The target is a Myb-like domain-containing protein from Asteroideae, and the binder is a 123-residue nanobody. The site spans a helical surface, where hydrophobic and charged side chains mix, and the loop that follows it.

Target sequence: MASSSNWTWEQNKAFENSLVAYNNDPDRFQKIAKLLGKTVEDVKLHYQNLVDDVKAIEEGKVPLPNYKGGDAQECNKKK

Starting nanobody: EVQLVESGGGVVQPGGSLRLSCAASGITLGALIAYWYRQAAGIERELIAAITFFGKTFYVDSVKGRFTISRDNSENTMYLQMNSLRAEDTGLYYCARQEFSSRLRDRNDLDIWGQGTLVTVSS

The two are predicted to dock like this:
């Protein structure tokens, strides 16, 4: 059991931003690991989880958020 | 801090074209999936296009062949090129970004939205 809930929202945001920022860098996973205080192995696993999730959507195994987007417009209502 | 801002909306004649922009700050549009939605008055917000981390694009049938989603990671900006516009395309256009969590399939919520840009197609 490698980890449970080890990635906070803040860490995920930084991970995502760093993937794009370092996309041409052959040492990007080492740099991301150092930035986030994670092992390179943890970062590579997290990347693979992202890849698997995106591919599941591209293959039609996970639906695009169509109807549920309507809830977001209600968040701005004053009560 | 974290913000999506749509622009490029306006009034255009049927058959015309517009290019919408979604500029992001504090987060990247280049990871996971980013979306365009639209909302006509009195109607639920509808998905119209998406672009994934790998650059694959999706369109609903009503806009396929007329609209093109694209992304410029160096500018952290997503675009929607809208051609052959029709009266039924009138509405408020929003960009949105899907949050990555460790279990995407357990979460379908879009966490971050812009305020929208208005497109009016009228003669």
């Amino acid at each position: 059991m490698a980890s449970s809930s080890n990635w906070t929202w803040e860490q995920n945001k930084a991970f995502e931003n760093s993937l794009v920022a370092y996309n041409n860098d052959p040492d990007r996973f080492q740099k991301i690991a150092k930035l986030l205080g994670k092992t390179v192995e943890d970062v590579k696993l997290h990347y693979q989880n992202l890849v698997d999730d995106v591919k599941a959507i591209e293959e039609g195994k996970v639906p695009l958020p169509n109807y549920k987007g309507g809830d977001a417009q209600e968040c701005n209502k004053k009560k | 801090e974290v913000q999506l801002v749509e622009s490029g909306g306006g009034v255009v004649q049927p058959g015309g074209s517009l290019r919408l922009s979604c500029a992001a700050s504090g987060i990247t549009l280049g990871a996971l999936i980013a979306y365009w939605y639209r909302q006509a008055a009195g109607i639920e917000r509808e998905l119209i296009a998406a672009i994934t981390f790998f650059g694959k694009t999706f369109y609903v049938d009503s806009v396929k062949g007329r609209f093109t989603i694209s992304r410029d990671n160096s500018e952290n900006t997503m675009y929607l090129q809208m051609n052959s516009l029709r009266a039924e395309d009138t509405g408020l256009y929003y960009c949105a970004r899907q949050e990555f969590s460790s279990r995407l399939r357990d979460r379908n919520d879009l966490d971050i939205w812009g305020q929208g840009t208005l497109v009016t197609v009228s003669s």

Every structure and binding outcome here is computed, with no measured affinity behind it. Numbering runs sequentially along each chain and follows no antibody scheme. Mutations are always in the nanobody, whose binding loops are CDR1, CDR2 and CDR3. Each mutant is built on and compared with the baseline, the best design so far.

## F54L and L104W

Q: Do F54L in CDR2 and L104W in CDR3 sacrifice binding strength?

A: Yes, predicted strength falls. Position 54 trades target V51 for E58, while the tryptophan gains a backbone hydrogen bond to target D53 but loses I57. The pose also shifts. Reduced hydrophobic contact may be the cost, though either mutation could be responsible.

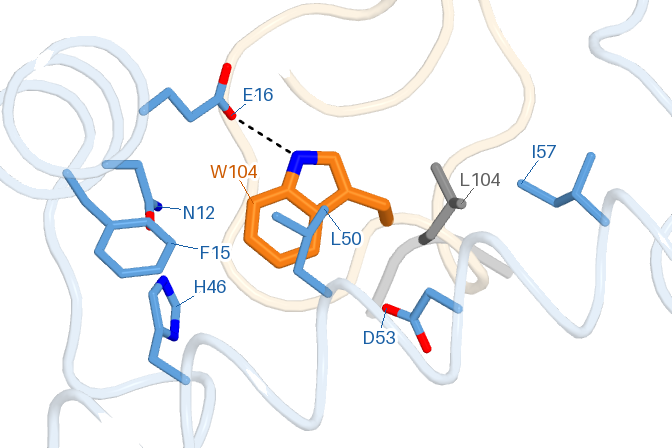
L104W is shown near target L50, D53 and I57, with the old side chain gray, the new one orange and target residues blue. Throughout, dashed lines are the polar contacts of just the one model drawn; the text goes by what most predictions agree on, which may be fewer bonds.

## L104T

Q: Tighter or looser binding after L104T?

A: Neither, really, in the prediction. Leucine rests against target D53 and I57, whereas the smaller threonine finds no lasting partner as the pose adjusts. Those leucine contacts appear dispensable here, and the starting design remains the baseline.

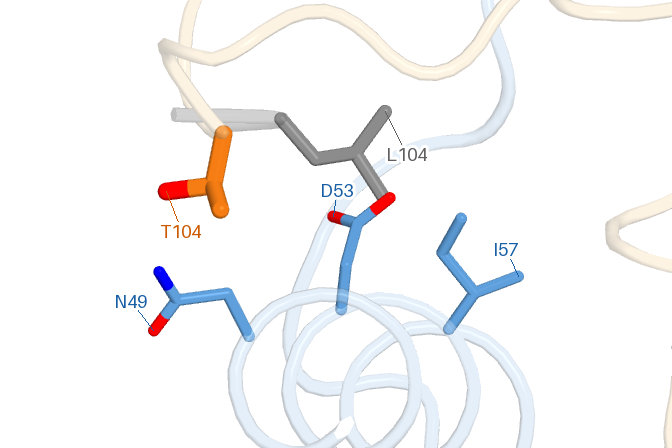
L104T is shown with target N49, D53 and I57.

## F54R and D111Y

Q: In the computational model, do F54R and the CDR3 mutation D111Y tighten or loosen the complex?

A: Neither; modelled binding is about the same, and the baseline stays. Arginine gives up target V51 and V54 and sits beside the like charge of K55. Position 111 goes from grazing target W9 to lying against P65. A loss and a gain may be cancelling.

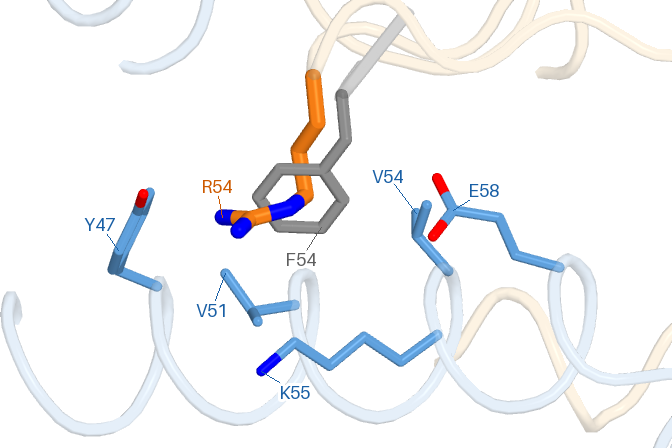
F54R is shown with target V51, V54, K55 and E58.

## T52W

Q: Does the T52W mutant show enhanced affinity over the baseline?

A: No, predicted affinity is greatly diminished. This CDR2 threonine fits against target V54 and E58 and hydrogen-bonds to the latter. Tryptophan may be too bulky for that space, but the mutant yields no reliable pose in which to check.

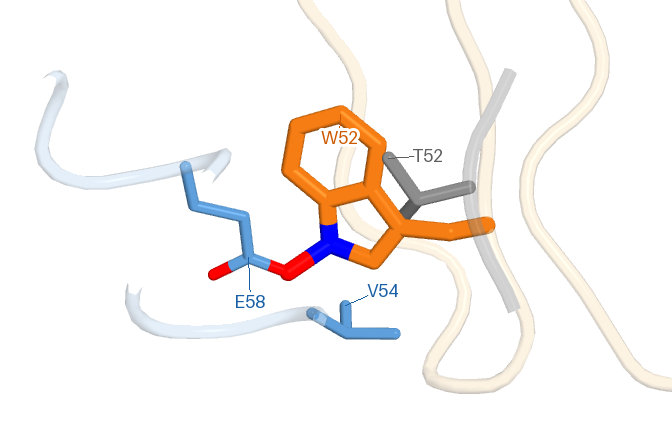
T52W is shown with target V54 and E58.

## F100K and L104N

Q: Do F100K and L104N, both in CDR3, sacrifice binding strength?

A: Yes, the predicted loss is large. In the baseline, binder F100 meets target H46, N49 and L50, and binder L104 meets target D53 and I57. Making both polar plausibly removes too much hydrophobic surface, although the mutant's placement is too uncertain to read new contacts.

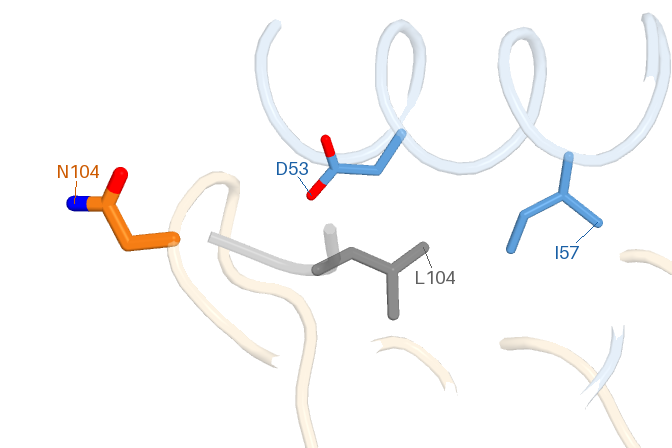
L104N is overlaid on the baseline pose beside target D53 and I57.

## F53S and L104Y

Q: Tighter or looser binding after F53S and L104Y?

A: Far looser, by prediction, with no trustworthy bound arrangement. Binder F53 in CDR2 covers target Y47, L50 and V54, a hydrophobic patch that serine is probably too small and polar to fill. The larger tyrosine at 104 could also contribute.

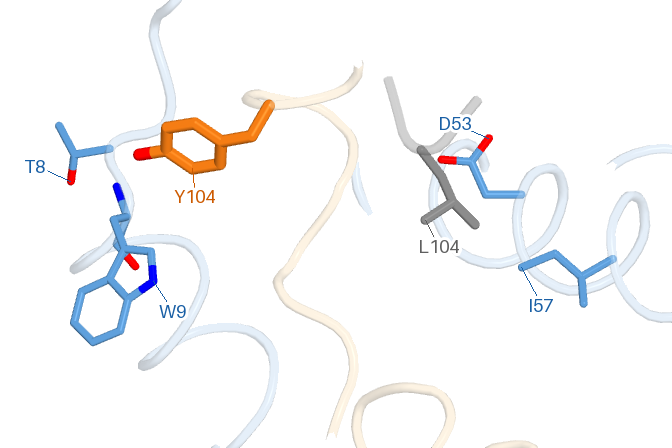
L104Y is overlaid on the baseline pose with target T8, W9, D53 and I57.

## F58A and R97N

Q: In the model, do F58A in CDR2 and R97N in CDR3 tighten or loosen the complex?

A: They loosen the modelled complex greatly, leaving its geometry uncertain. Alanine removes the ring that lies on target E58 and L64, and asparagine cannot replace arginine's salt bridge to target E16. Either loss could account for the result.

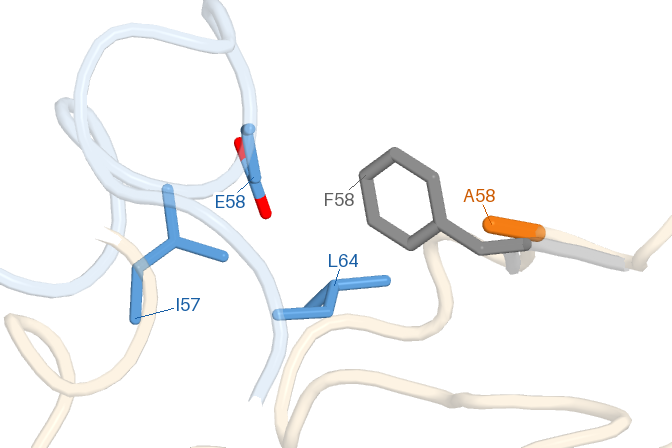
F58A is overlaid on the baseline pose beside target I57, E58 and L64.

## D111Y

Q: Does D111Y alone show enhanced affinity over the baseline?

A: Yes, predicted affinity is enhanced, and this mutant becomes the baseline. Aspartate hardly reaches target W9, while tyrosine settles against target P65, and aromatic rings often pair well with proline. As the pose shifts, binder R103 reaches target N49, and the backbone of binder R105 hydrogen-bonds to target D53. The result also suggests that F54R offsets this benefit when the two are combined.

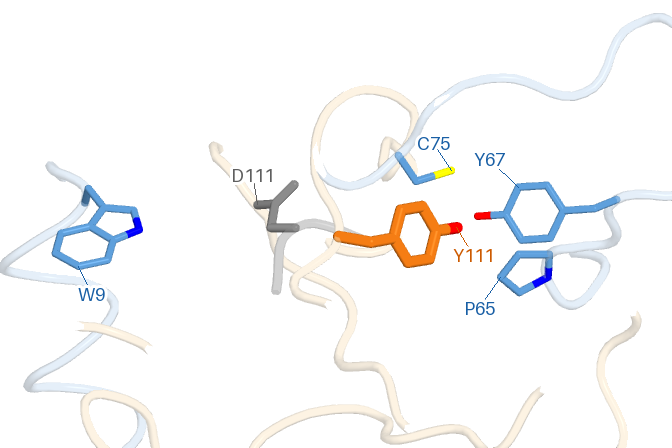
D111Y is shown with target W9, P65 and Y67.

## N108R and Y111F

Q: Do N108R and Y111F in CDR3 sacrifice binding strength?

A: No, predicted strength improves, and both are carried forward. Phenylalanine keeps the contact with target P65 without a hydroxyl. Position 108, previously without a steady partner, just brushes target Q73, and binder F100 picks up target E16. These small changes do not clearly explain the gain or assign it to either mutation.

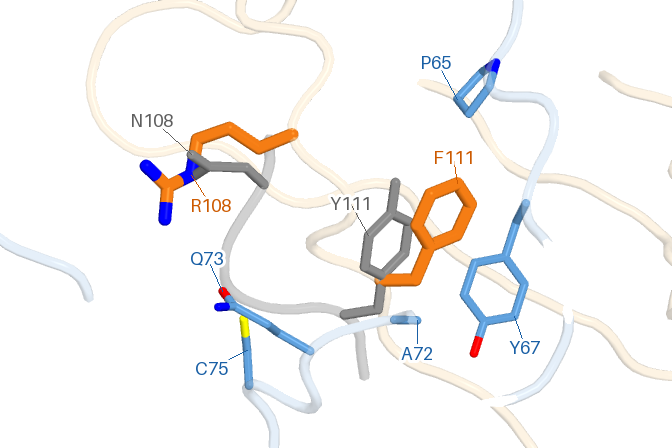
N108R and Y111F are shown with target P65, Y67 and Q73.

## R97W

Q: Tighter or looser binding after R97W?

A: Much looser, in the prediction. Arginine forms a salt bridge with target E16, despite the positive target K13 nearby. Tryptophan holds no steady contact, and in the shifted pose binder A31 and L32 also leave target E16. The charge pair seems important, which fits the mutant containing R97N too.

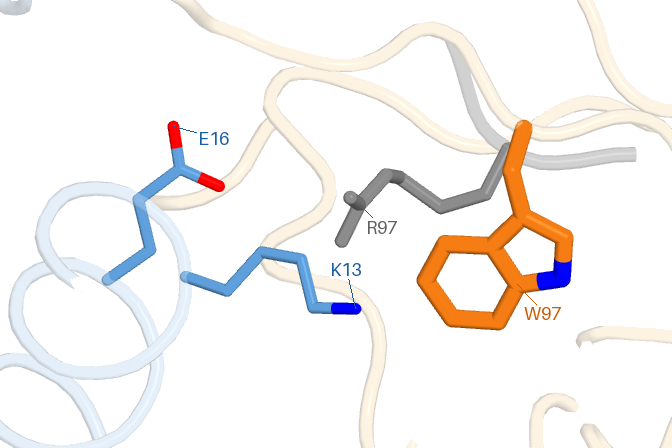
R97W is shown with target K13 and E16.

## E99T

Q: In the model, does E99T in CDR3 tighten or loosen the complex?

A: It loosens the modelled complex. Glutamate hydrogen-bonds to target W9 and forms a salt bridge with target K13, while threonine only skims W9. Those two interactions apparently outweigh any repulsion between the glutamate and nearby target E16.

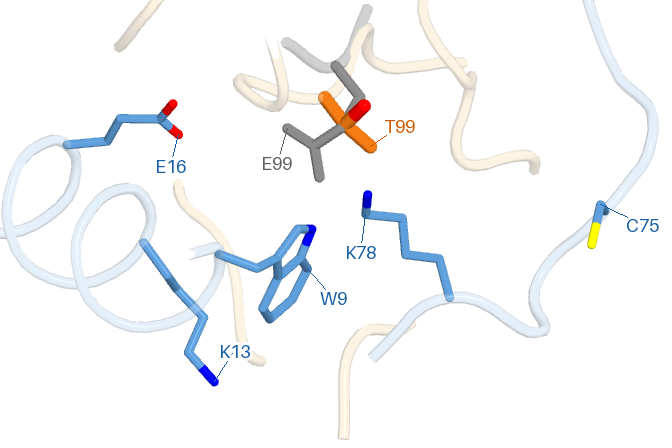
E99T is shown with target W9, K13 and E16.

## I27L

Q: Does the I27L mutant show enhanced affinity over the baseline?

A: No, predicted affinity is comparable, and isoleucine stays. Either side chain at this CDR1 position leans on target K13. The lysine's hydrocarbon stem probably accepts both branching patterns.

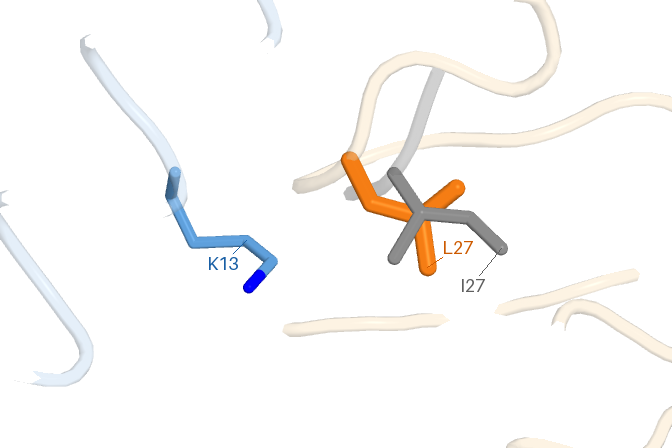
I27L is shown with target K13.

## S101G

Q: Does S101G in CDR3 sacrifice binding strength?

A: No, predicted strength improves, and glycine joins the baseline. This position's backbone hydrogen bond moves from target N12 to E16. The pose shifts, adding bonds from the backbone of binder G26 and T28 to target N17, while binder Y37 loses its bond to target P65. Glycine's backbone freedom may let the loop sit more favorably.

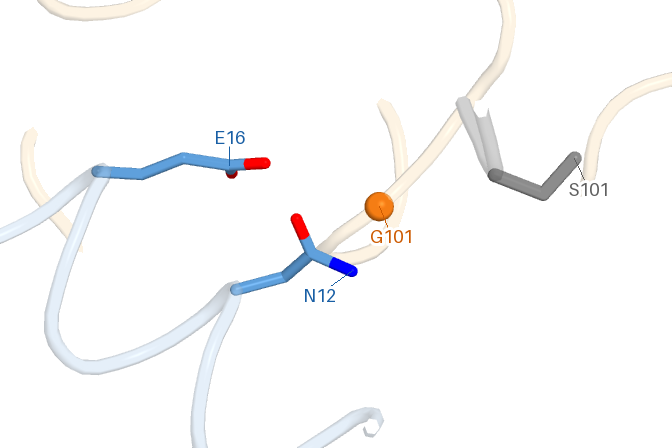
S101G is shown with target N12 and E16.

## L32F

Q: Tighter or looser binding after L32F in CDR1?

A: Looser, as computed. Leucine touches target E16 and L50; phenylalanine keeps L50 but exchanges E16 for D53 and V54. The nanobody shifts, and its I33 and Y35 lose target L64. Accommodating the ring may disturb the fit elsewhere.

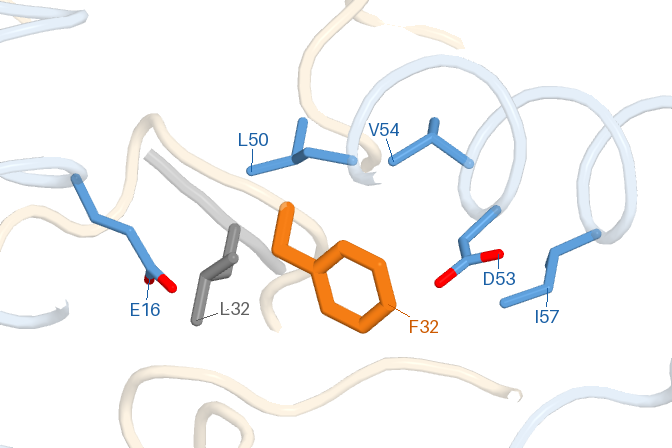
L32F is shown with target E16, L50, D53 and V54.

## G30F and F54N

Q: In the model, do G30F in CDR1 and F54N tighten or loosen the complex?

A: They loosen the modelled complex severely. Glycine grazes target V20, and the ring replacing it finds no stable partner. Asparagine hydrogen-bonds to target E58 but abandons V51, V54 and K55. Lost hydrophobic coverage would fit the other substitutions at binder position 54, though G30F may carry its own cost.

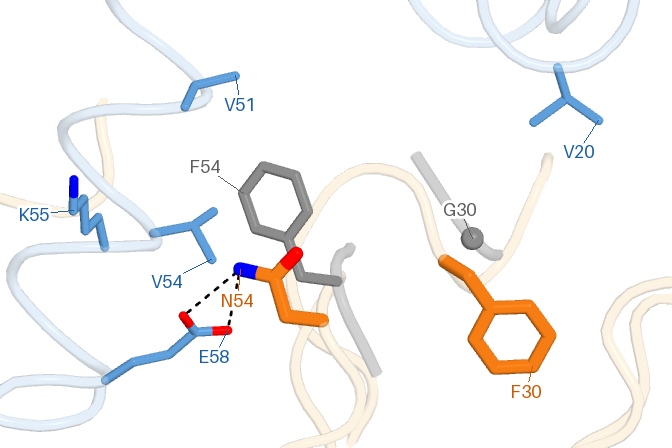
G30F and F54N are shown with target V20, V51, V54, K55 and E58.

## T28S and F111Y

Q: Does the mutant with T28S and F111Y show enhanced affinity over the baseline?

A: No, predicted affinity is comparable, so neither is kept. In CDR1, serine preserves threonine's contacts with target N17 and V20, including a backbone hydrogen bond that needs no methyl group. At 111, phenylalanine now spans target P65, N66 and Y67, while tyrosine rests on Y67 alone.

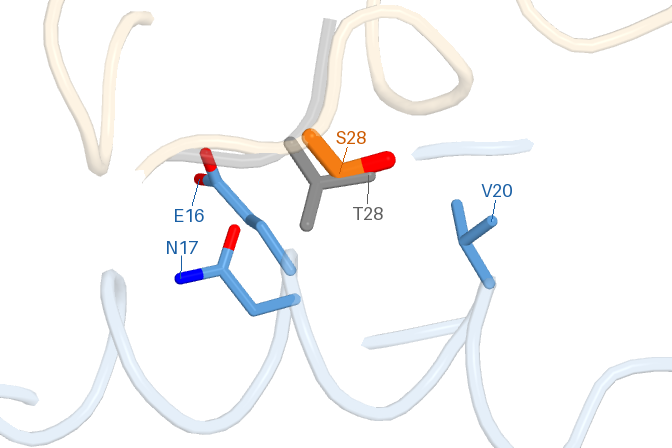
T28S is shown with target E16, N17 and V20.

## T52S and F111D

Q: Do T52S and F111D sacrifice binding strength?

A: Yes, predicted strength drops sharply. Serine retains threonine's hydrogen bond to target E58, but aspartate loses the ring's hold on target P65, N66 and Y67. That makes F111D the likelier cause, consistent with the earlier gain from D111Y, although this pair does not isolate it.

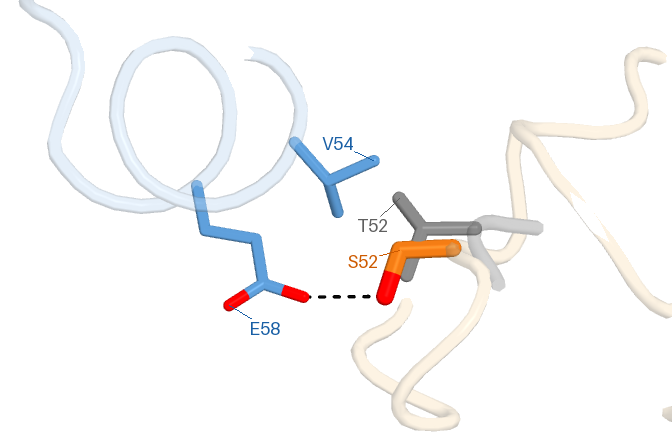
T52S is shown with target V54 and E58.

## F53L and F111Y

Q: Tighter or looser binding after F53L and F111Y?

A: Neither, really, by prediction, and the baseline stands. Leucine loses target Y47 but keeps V54, and tyrosine again narrows its loop contact to target Y67. A smaller hydrophobic side chain seems adequate at binder position 53, at least in this pairing.

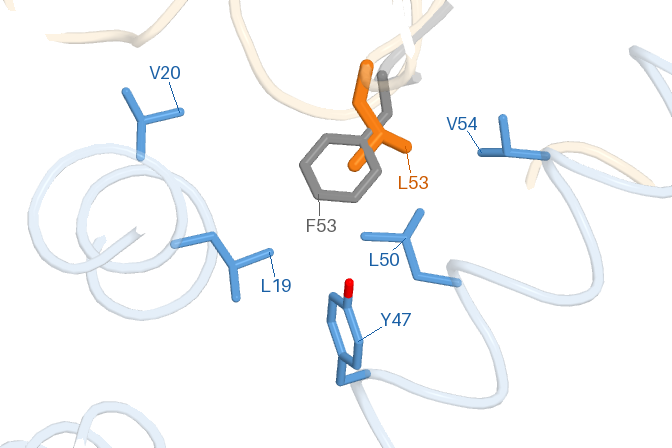
F53L is shown with target Y47, L50 and V54.

## F100P and F111Y

Q: In the model, do F100P and F111Y tighten or loosen the complex?

A: They tighten the modelled complex, and both are kept. Proline retains target W9, N12 and K13 but releases E16, which binder T28 reaches in the shifted pose. Tyrosine keeps target Y67 while leaving P65 and N66. Proline may stiffen CDR3 in a useful shape, since other pairs containing F111Y are neutral, but neither mutation is tested alone on this baseline.

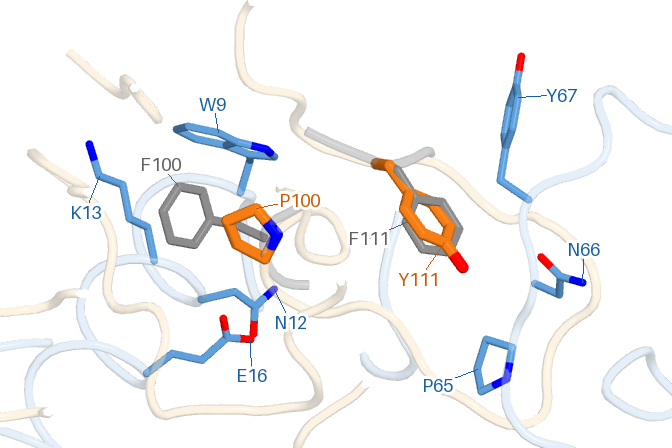
F100P and F111Y are shown with target W9, N12, K13, E16, P65, N66 and Y67.

## What the target favors

The best design carries F100P, S101G, N108R and D111Y relative to the start. Its predicted binding is far better, and its interface is modelled with confidence.

Final nanobody: EVQLVESGGGVVQPGGSLRLSCAASGITLGALIAYWYRQAAGIERELIAAITFFGKTFYVDSVKGRFTISRDNSENTMYLQMNSLRAEDTGLYYCARQEPGSRLRDRRDLYIWGQGTLVTVSS

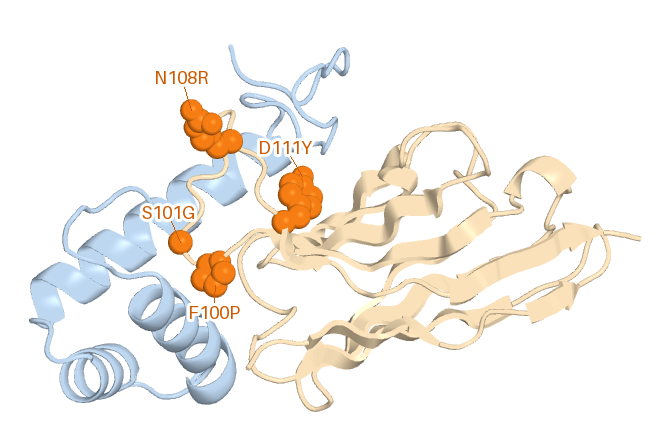
The whole final complex is shown with the target pale blue, the binder pale orange and side chains that differ from the start as orange spheres.

Around target W9, K13 and E16, the predictions favor complementary polar partners: arginine at binder position 97 and glutamate at 99. Next to these they favor proline at 100 and glycine at 101, probably for loop shape. Against the target loop from P65 to Y67, they favor an aromatic ring at binder position 111, either phenylalanine or tyrosine. The separate value of binder R108 remains unresolved.

Along the target helix from Y47 to E58, the predictions favor a small hydroxyl-bearing residue at binder position 52, a hydrophobic one at 53 and phenylalanine at 54. Binder F58 may also matter, though it is changed only in a pair. Modest substitutions appear tolerated at binder positions 27, 28 and 104.

The predictions argue against added bulk at binder positions 32 and 52, removing the charges at 97 and 99, and placing small polar or charged side chains where aromatic rings cover the target's hydrophobic surface.